# Substitutions in a minibinder against atroxlysin-1

The target is atroxlysin-1, a snake venom metalloproteinase from Bothrops atrox.

Target sequence: TPEQQRYVDLFIVVDHGMFMKYNGNSDKIRRRIHQMVNIMKEAYSTMYIDILLTGVEIWSNKDLINVQPAAPQTLDSFGEWRKTDLLNRKSHDNAQLLTSTDFNGPTIGLAYVGSMCDPKRSTGVIQDHSEQDLMVAITMAHELGHNLGISHDTGSCSCGGYSCIMSPVLSHEPSKYFSDCSYIQCWDFIMKENPQCILNKR

Starting binder sequence: MTAKERVKKLAEELKEKNPYLSNDLKALLESAPDEAFVDEFADGLELLAEEIKQLSDDPPPEESAFFAFDGSPEFRKKFGKNGKVKTV

Predicted structure:
Amino acid sequence: TPEQQRYVDLFIVVDHGMFMKYNGNSDKIRRRIHQMVNIMKEAYSTMYIDILLTGVEIWSNKDLINVQPAAPQTLDSFGEWRKTDLLNRKSHDNAQLLTSTDFNGPTIGLAYVGSMCDPKRSTGVIQDHSEQDLMVAITMAHELGHNLGISHDTGSCSCGGYSCIMSPVLSHEPSKYFSDCSYIQCWDFIMKENPQCILNKR
Amino acid sequence: MTAKERVKKLAEELKEKNPYLSNDLKALLESAPDEAFVDEFADGLELLAEEIKQLSDDPPPEESAFFAFDGSPEFRKKFGKNGKVKTV
Repeated sequence: TPEQQRYVDLFIVVDHGMFMKYNGNSDKIRRRIHQMVNIMKEAYSTMYIDILLTGVEIWSNKDLINVQPAAPQTLDSFGEWRKTDLLNRKSHDNAQLLTSTDFNGPTIGLAYVGSMCDPKRSTGVIQDHSEQDLMVAITMAHELGHNLGISHDTGSCSCGGYSCIMSPVLSHEPSKYFSDCSYIQCWDFIMKENPQCILNKR
Repeated sequence: MTAKERVKKLAEELKEKNPYLSNDLKALLESAPDEAFVDEFADGLELLAEEIKQLSDDPPPEESAFFAFDGSPEFRKKFGKNGKVKTV
């Protein structure tokens, strides 16, 4: 219902490596981001959470943090930069870093859990690991889900597809939807922690 | 000790102090198509655990990772050698 609806003002940061990967074509990067966010909006709508893209910052000159293959160090640096820089000049609830960096091992994303609205920890880092908008959008939705307190799916979780957004491993043909488990966990987090920045203020 | 045994041991050692990473490692093991996949990524997974530990020993950051499983049996079955996608 409208009183249960929550709103996440999402800010996406695109690192210098991404800018160079796209030959400096910022318009192409923005179009890809809009497609990804549309996919995320559809996924989150089933959980009564509206994702609103409030800004895109492209590091066209140089990275403003040390983006590195160590995902935890990258996330720590990004969160600290978000807290001390971005949050002071742009109002938003959550920030995600999209990077061309190949994270170590099998890692394609990393995020803090149950951290929505926190100045540093309402963040995630996302590897641009696929040309398919769907695959990277699922990755970002997955990390944002962690920020909203959602854990990985277990064998009893279902979304009608082979693997849902909160599967711990991205399959070759993933569903673009959250499981029944994800919905329960997300709203358990929201009811328990009541993150103020995502209240119905739209 | 095999790569699979190394990762299993790491997951068990983390069970109480970093349950998020422990669960991530267990999920990767359950999803691995064979031991050769685990062999390729065991060093990277141990490195991830060490990277997280270096940020904080107490309490460890509450982080959860998402993994790509390139070349999974389902992926190869669905797309095969003919399904390769060029990068930009």

All structures and binding effects here are predictions, and experiments might show otherwise.

## 1. Ala68→Glu

Binder Ala68, in a loop, rests against target Ile108 and forms a backbone hydrogen bond with Pro106. The Ala68→Glu variant is predicted to perform on par with the starting design, which remains the running best. The pose shifts, but glutamate keeps both contacts, suggesting room for a longer side chain.

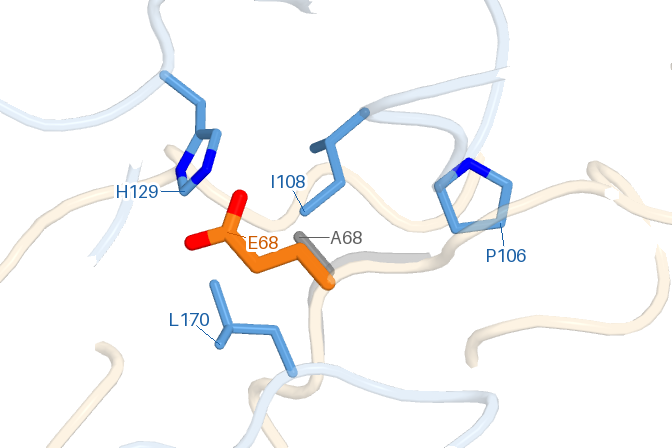
Ala68→Glu, with the old side chain gray, the new one orange and target Pro106, Ile108, His129 and Leu170 blue. In every panel, a dashed line is a polar contact in that particular model; the text follows the consensus of the predictions, so the two can differ.

## 2. Phe67→Lys

Binder loop residue Phe67 touches target Pro106 and pairs with the backbone of Pro168 and Leu170. With lysine, predicted affinity decreases, and the substitution is dropped. The pose shifts and the bond to Pro168 disappears. A flexible, charged chain may seat this loop less well than an aromatic ring.

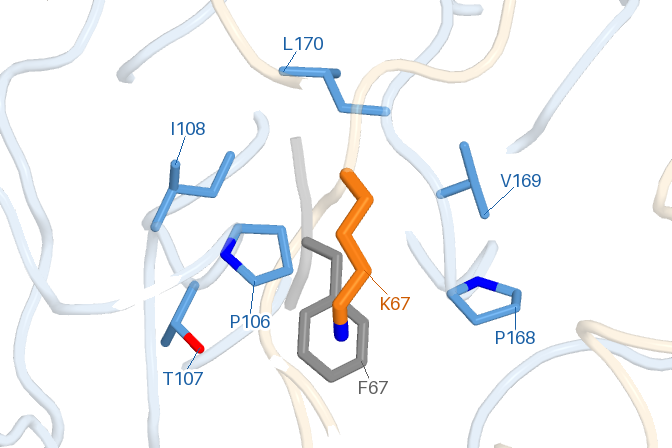
Phe67→Lys with target Pro106, Ile108, Pro168 and Leu170.

## 3. Asp43→Ala, Glu63→Ser, Ala68→Asp and Thr87→Ile

Binder strand residue Glu63 lies against target Leu75, Leu110 and Tyr112, while Ala68 meets target Pro106 and Ile108. Binder Asp43 has no steady contact, and Thr87 grazes target Glu131. All told, the variant is predicted to bind more weakly and is discarded. Ile87 gains contact with Glu131, but Ser63 only skims the target and Asp68 loses Ile108. Lost nonpolar contact may be responsible, although no substitution is isolated.

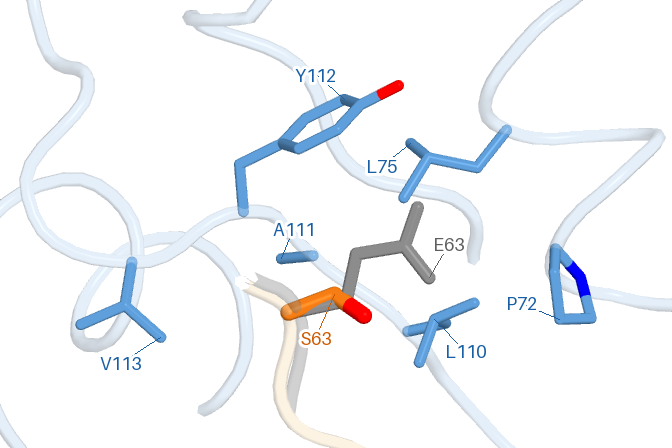
Glu63→Ser with target Leu75, Leu110 and Tyr112.

## 4. Thr87→Asp

Thr87, near the binder's C terminus, only brushes target Glu131. Aspartate appears neutral for predicted binding and is not kept. It makes no steady contact, consistent with a peripheral position.

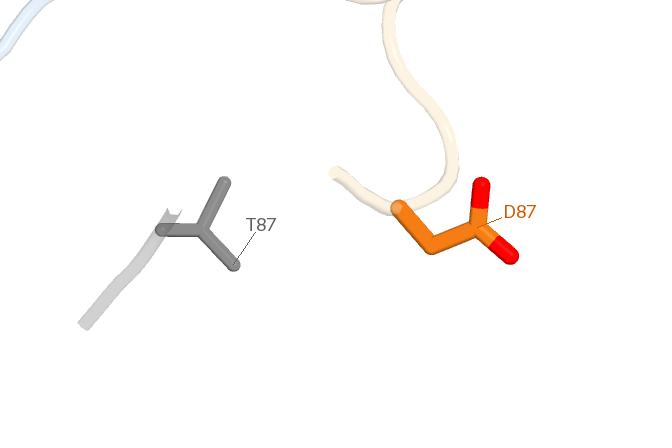
Thr87→Asp, with the old binder overlaid on the new pose and no target residue near enough to draw.

## 5. Glu62→Val, Glu63→Ser and Ala65→Leu

Along the binder strand, Glu62 pairs with the backbone of target Val113, Glu63 touches target Leu75, Leu110 and Tyr112, and the Ala65 backbone bonds to target His152. The modelled interface after these substitutions is plausibly more stable, and the variant becomes the running best.

The strand slips by one residue. Val62 now covers target Leu110, Ala111 and Tyr112, and Ser63 bonds to target Ala111 and His146. Leu65 enters the pocket lined by target Ile108, Thr139, His142 and Val169, previously occupied by binder Phe66. The new register probably matches hydrophobic side chains to nonpolar surfaces, but the credit belongs to the set.

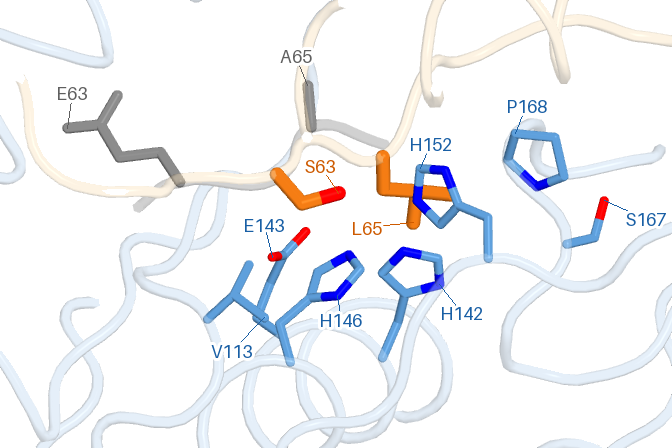
Ala65→Leu and Glu63→Ser with target His142, Glu143, His146 and His152, the old binder overlaid on the new pose.

## 6. Asn23→Arg, Ala32→Leu, Phe66→Gln and Asp70→Asn

Binder Asn23 and Ala32 lack steady contacts. Binder Phe66 now touches target Pro106 and pairs with Pro168 and Leu170, while Asp70 hydrogen-bonds to target His172. The combination seems to help predicted binding, and all four substitutions are carried forward.

Leu32 reaches target Val169, and Gln66 turns into the pocket, bonding to target His142 and the backbone of Ile165 and Ser167. Arg23 grazes target Ser151, and Asn70 loses the His172 bond. Either the added nonpolar contact or the new hydrogen bonds could contribute.

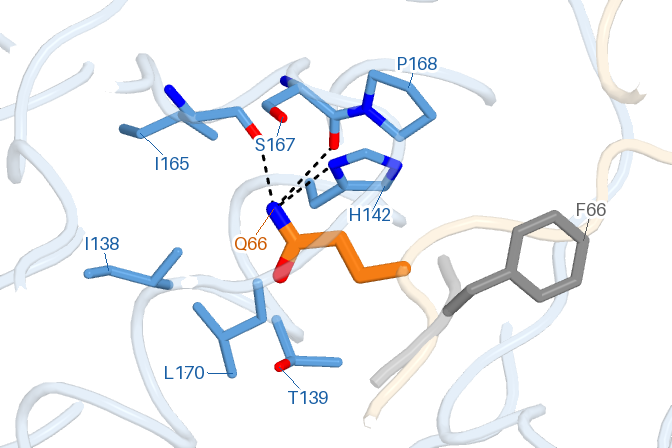
Phe66→Gln with target His142, Ile165, Ser167 and Leu170.

## 7. Asn18→Ile, Ser64→Leu, Leu65→Thr and Val85→Glu

Binder loop residues Asn18 and Val85 make no steady contact. In the strand, the Ser64 backbone bonds to target His152, and Leu65 now lies between target Gly109 to Ala111 and the helix bearing His142. The variant is predicted to perform far worse than the running best and is rejected. It cannot be placed reliably on the target, so disruption of the strand is only a conjecture.

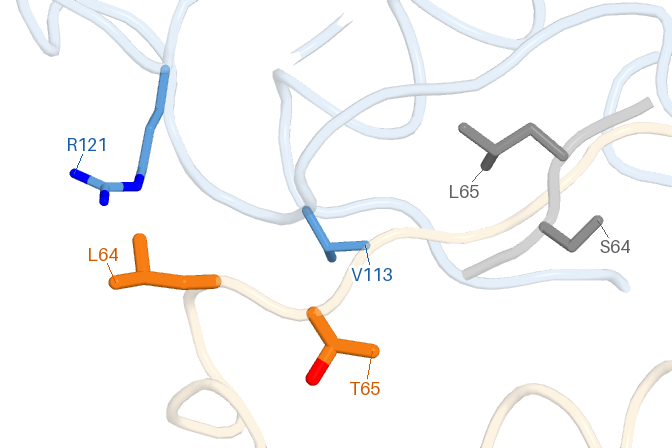
Leu65→Thr and Ser64→Leu with target Val113 and Arg121, the old binder overlaid on the new pose.

## 8. Pro61→Lys

Binder Pro61, just before the strand, forms a backbone hydrogen bond with target Val113. The lysine variant's computed affinity decreases, so proline stays. The binder adopts a different pose in which Lys61 has no steady partner. Proline's rigidity may help align the strand in this sequence context.

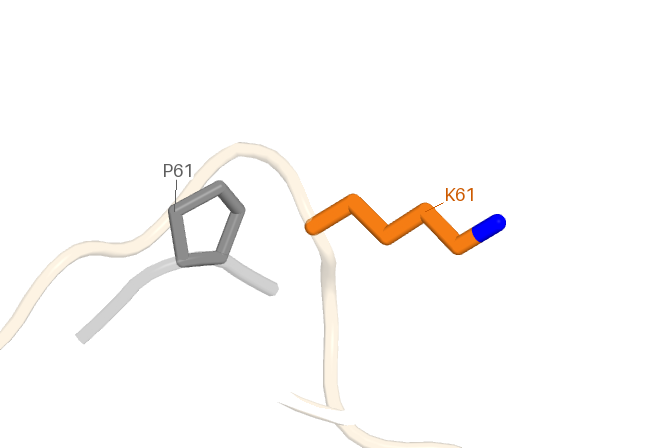
Pro61→Lys, with the old binder overlaid on the new pose and no target residue within drawing range.

## 9. Leu55→Asn

Leu55, in the binder's third helix, lies against target Pro72, Gln73 and Asp76. Overall, the asparagine variant is expected to bind more weakly and is set aside. Asn55 still touches Gln73 and Asp76, but trades packing against Pro72 for a hydrogen bond to its backbone. That bond probably fails to repay the lost hydrophobic contact and the cost of desolvating an amide.

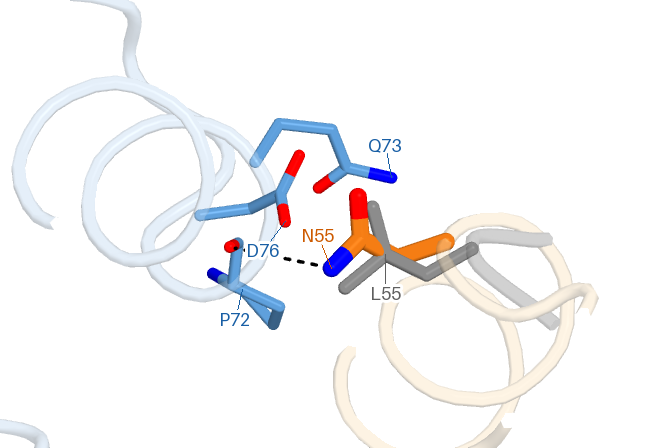
Leu55→Asn with target Pro72, Gln73 and Asp76.

## 10. Ser63→Gly

Binder Ser63 pairs with the backbone of target Ala111 and hydrogen-bonds to His146. Glycine appears to compromise predicted binding slightly and is not adopted. The pose changes, leaving Gly63 without steady contact. Losing the hydroxyl and loosening the backbone could both matter.

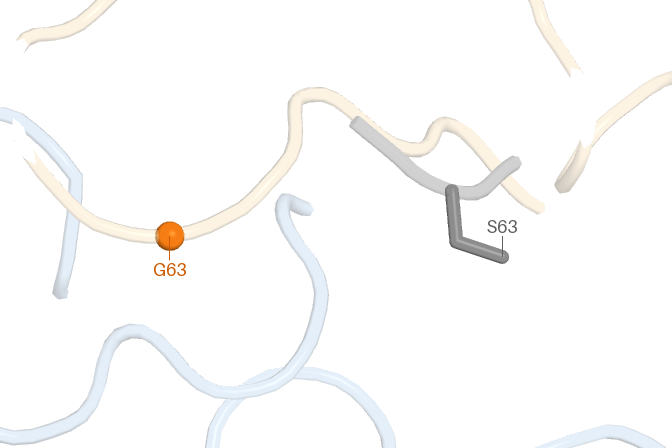
Ser63→Gly, with the old binder overlaid on the new pose and no target residue close enough to show.

## 11. Pro61→Lys, Leu65→Ala and Val85→Glu

Binder Pro61 bonds to target Val113, Leu65 lies between the target's Gly109 strand and His142 helix, and Val85 has no steady partner. The modelled interface is plausibly as stable as before, and the running best is unchanged.

In a shifted pose, Lys61 keeps the Val113 backbone bond, so that bond does not require proline. Ala65 retains target Gly109 and Leu110 but loses the helix. Binder Gln66 gains a bond to target Thr139 in the pocket, which may cushion the loss of leucine.

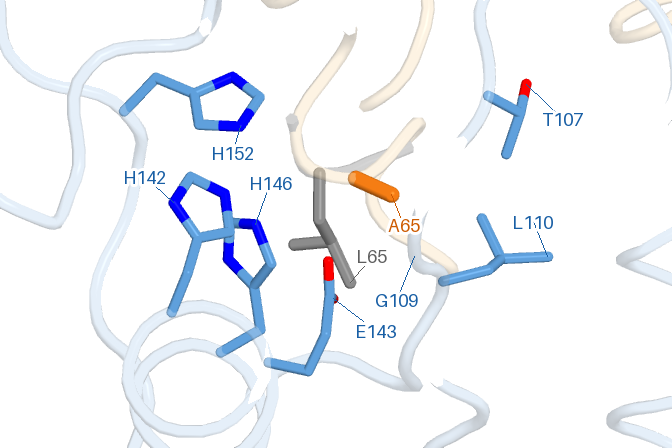
Leu65→Ala with target Gly109, Leu110, His142 and His152.

## 12. Phe69→Met

Binder Phe69 lies in the loop after the strand, without lasting target contact. Methionine seems not to matter for predicted binding and is not retained. Some strand contacts rearrange, but Met69 also stays unengaged, which probably explains the tolerance.

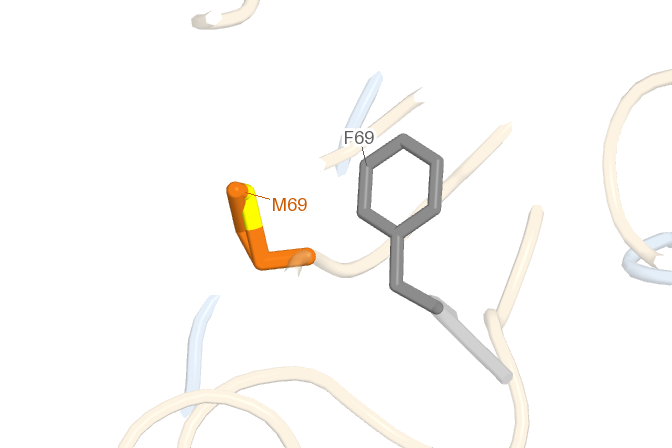
Phe69→Met, with the old binder overlaid on the new pose and no target residue near enough to draw.

## 13. Gln66→Phe

Binder Gln66 sits among target Ile108, His142 and Leu170, with hydrogen bonds to His142, Ile165 and Ser167. The phenylalanine variant is predicted to perform slightly better than the running best and replaces it.

Phe66 returns to target Pro106 and backbone pairing with Pro168 and Leu170, while binder Leu65 again fills the pocket. This hydrophobic arrangement may be marginally preferable to a buried amide. It also suggests that variant 6 owed its gain to substitutions other than glutamine.

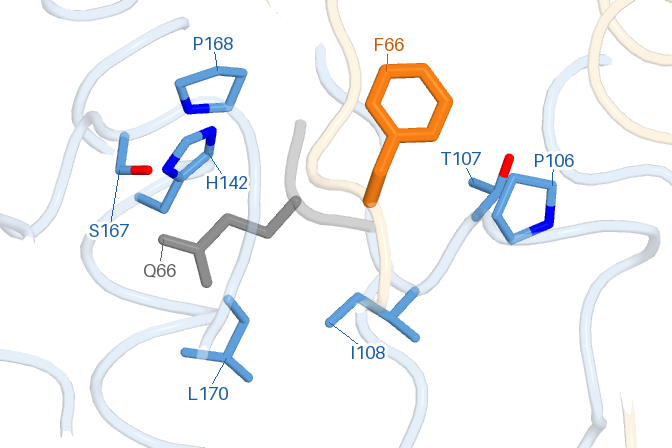
Gln66→Phe with target Pro106, Ile108, His142, Pro168 and Leu170.

## 14. Ser31→Thr, Phe66→Gln and Ala68→Gly

Binder Ser31 grazes target Pro168, and Phe66 bridges target Pro106, Pro168 and Leu170. Binder Ala68 now touches target Val169 and pairs with Leu170. Predicted affinity decreases slightly, and the variant is dropped.

Thr31 meets Pro168, Gln66 re-enters the pocket and Gly68 pairs with Pro106. The shifted pose also brings binder Asp57 and Asp58 near target Asp76. Charge repulsion and lost packing elsewhere may outweigh the new hydrogen bonds.

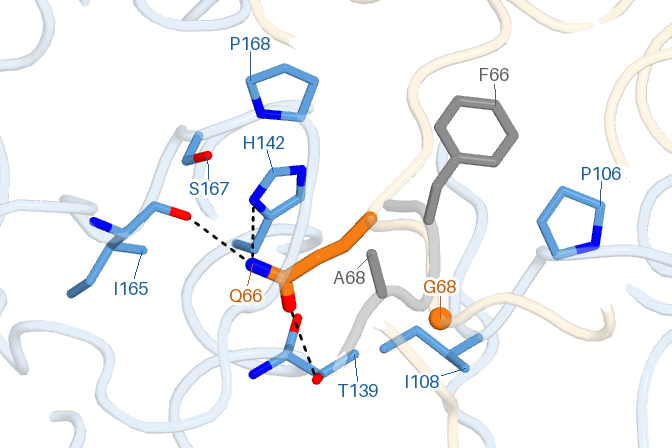
Phe66→Gln and Ala68→Gly with target Pro106, Ile108, Thr139 and His142.

## 15. Ala42→Val, Ser64→Glu, Leu65→Thr and Phe69→Pro

In the binder, helical Ala42 has no steady contact, Ser64 bonds to target His152, Leu65 fills the pocket and Phe69 skims target Leu170 to His172. Taken together, the substitutions are predicted to weaken binding, and none is kept.

Val42 stays unengaged, Glu64 adds a bond to target Thr107 and Pro69 meets target Val169 and Ser171. Thr65 bonds to target His142 and Glu143 but loses Thr139, Val169 and Leu170. An underfilled pocket is one plausible cause.

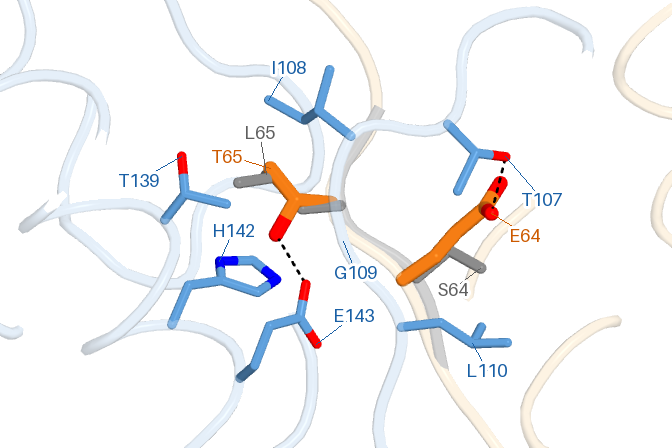
Leu65→Thr and Ser64→Glu with target Thr107, Ile108, His142 and Glu143.

## 16. Ser31→Thr

Ser31, in the binder's second helix, makes only glancing contact with target Pro168. Threonine alone appears neutral in the predictions, so serine stays. Thr31 sits more firmly against Pro168, but binder Leu45 and Phe67 lose packing against target Pro106, perhaps cancelling any benefit.

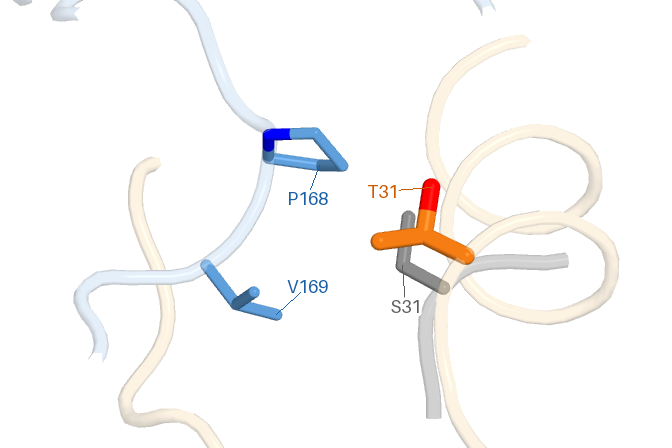
Ser31→Thr with target Pro168 and Val169.

## 17. Val62→Gly, Ser63→Pro and Ala68→Glu

Binder Val62 covers target Leu110 to Tyr112, Ser63 bonds to target Ala111 and His146, and Ala68 meets target Val169 and Leu170. The computed interface is plausibly less stable, and the variant is rejected.

Gly62 merely brushes target Arg121. Pro63, which lacks an amide hydrogen for strand pairing, moves to target Tyr112 and Val113. Glu68 enters the pocket near the similarly charged target Glu143. Since glutamate is tolerated in variant 1, any penalty from it probably depends on this displaced strand.

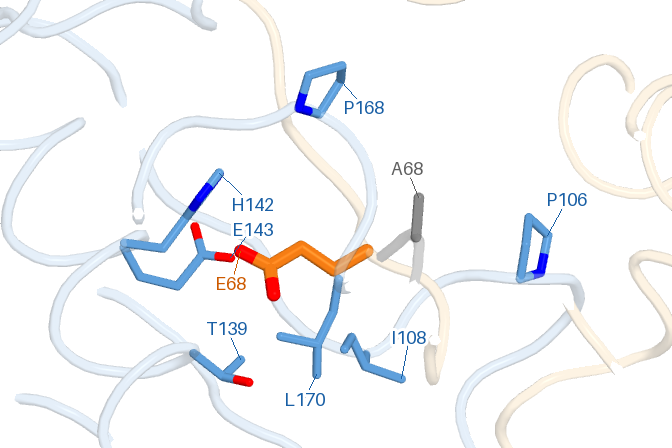
Ala68→Glu with target Ile108, Thr139, His142 and Glu143, the old binder overlaid on the new pose.

## 18. Asp24→Gln, Glu51→Trp and Ile52→Asp

Binder Asp24 hydrogen-bonds to target His152. In the third helix, Glu51 touches target Ala70 and Pro72 and bonds to Gln73 and Asn104, while binder Ile52 also touches Pro72. The combination seems to hurt predicted binding severely and is discarded. No dependable pose emerges. Lost hydrogen bonds, tryptophan's bulk and a charge beside Pro72 are possible causes that cannot be separated.

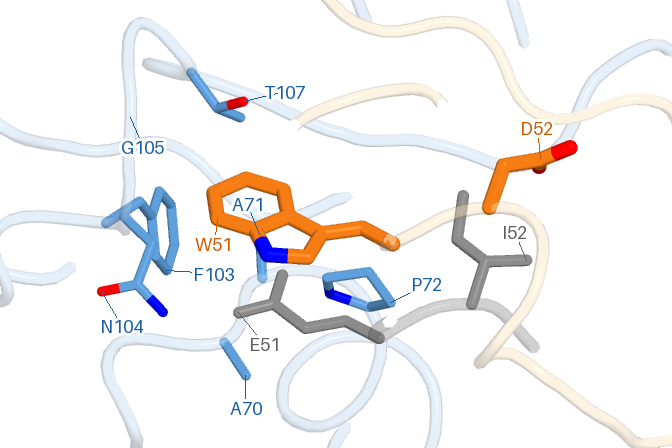
Glu51→Trp and Ile52→Asp with target Ala70, Pro72 and Asn104.

## 19. Ser31→Thr, Ile52→Leu and Leu65→Ala

Binder Ser31 grazes target Pro168, Ile52 touches target Pro72 and Leu65 occupies the pocket. The variant is predicted to perform worse than the running best, which stands.

Thr31 contacts Pro168 and Leu52 keeps Pro72, but Ala65 leaves the pocket, making only a backbone bond to target His152 as the strand slips. Losing leucine is the likeliest cause. Alanine is tolerated in variant 11, but there Gln66 engages the pocket.

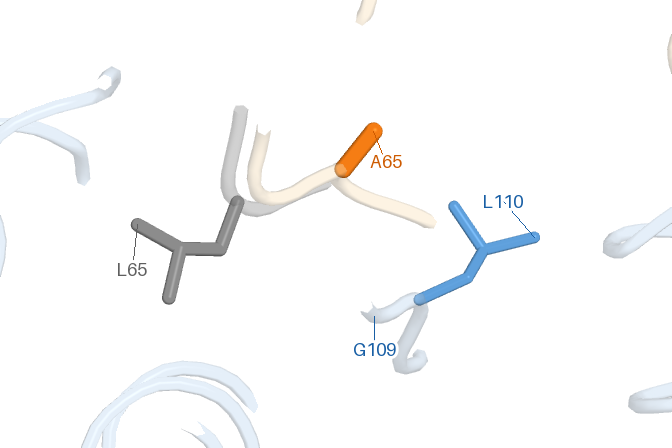
Leu65→Ala with target Gly109 and Leu110, the old binder overlaid on the new pose.

## The resulting design and what the target favors

The best design is variant 13, which is predicted to bind far better than the start. It carries Asn23→Arg, Ala32→Leu, Glu62→Val, Glu63→Ser, Ala65→Leu and Asp70→Asn.

Final binder sequence: MTAKERVKKLAEELKEKNPYLSRDLKALLESLPDEAFVDEFADGLELLAEEIKQLSDDPPPVSSLFFAFNGSPEFRKKFGKNGKVKTV

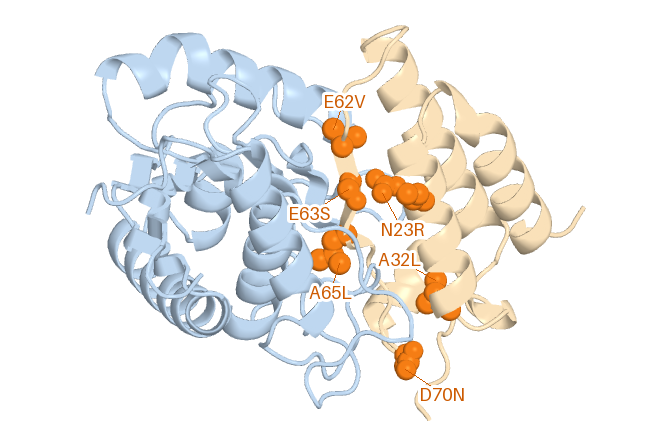
The final complex, with the target pale blue, the binder pale orange and side chains that differ from the start as orange spheres.

The predictions favor a binder strand that pairs with the target backbone between Ile108 and Val113, with side chains suited to its register. In the best arrangement, binder Pro61 leads into the strand, hydrophobic Val62 covers target Leu110 and Tyr112, and small, polar Ser63 bonds to target His146. Binder Leu65 fills the pocket at target Ile108 and His142, and aromatic Phe66 and Phe67 lie against target Pro106. Glutamine at binder position 66 offers a slightly less favorable way to occupy the pocket.

Around the strand, the favored design keeps nonpolar Ile52 and Leu55 against target Pro72, and Leu32 against target Val169. It also retains hydrogen bonds from binder Asp24 and Glu51 to target His152 and Asn104, respectively. Of these supporting positions, only Leu55 is tested alone. Binder positions 31, 69 and 87 tolerate the single substitutions tried, without predicted gain.

The predictions disfavor asparagine at binder position 55, lysine at 67, glycine or proline within the strand, and a smaller residue at 65 when nothing else fills the pocket. They also suggest keeping acidic side chains away from target Asp76 and Glu143, although that evidence comes only from variants with shifted poses and other changed contacts.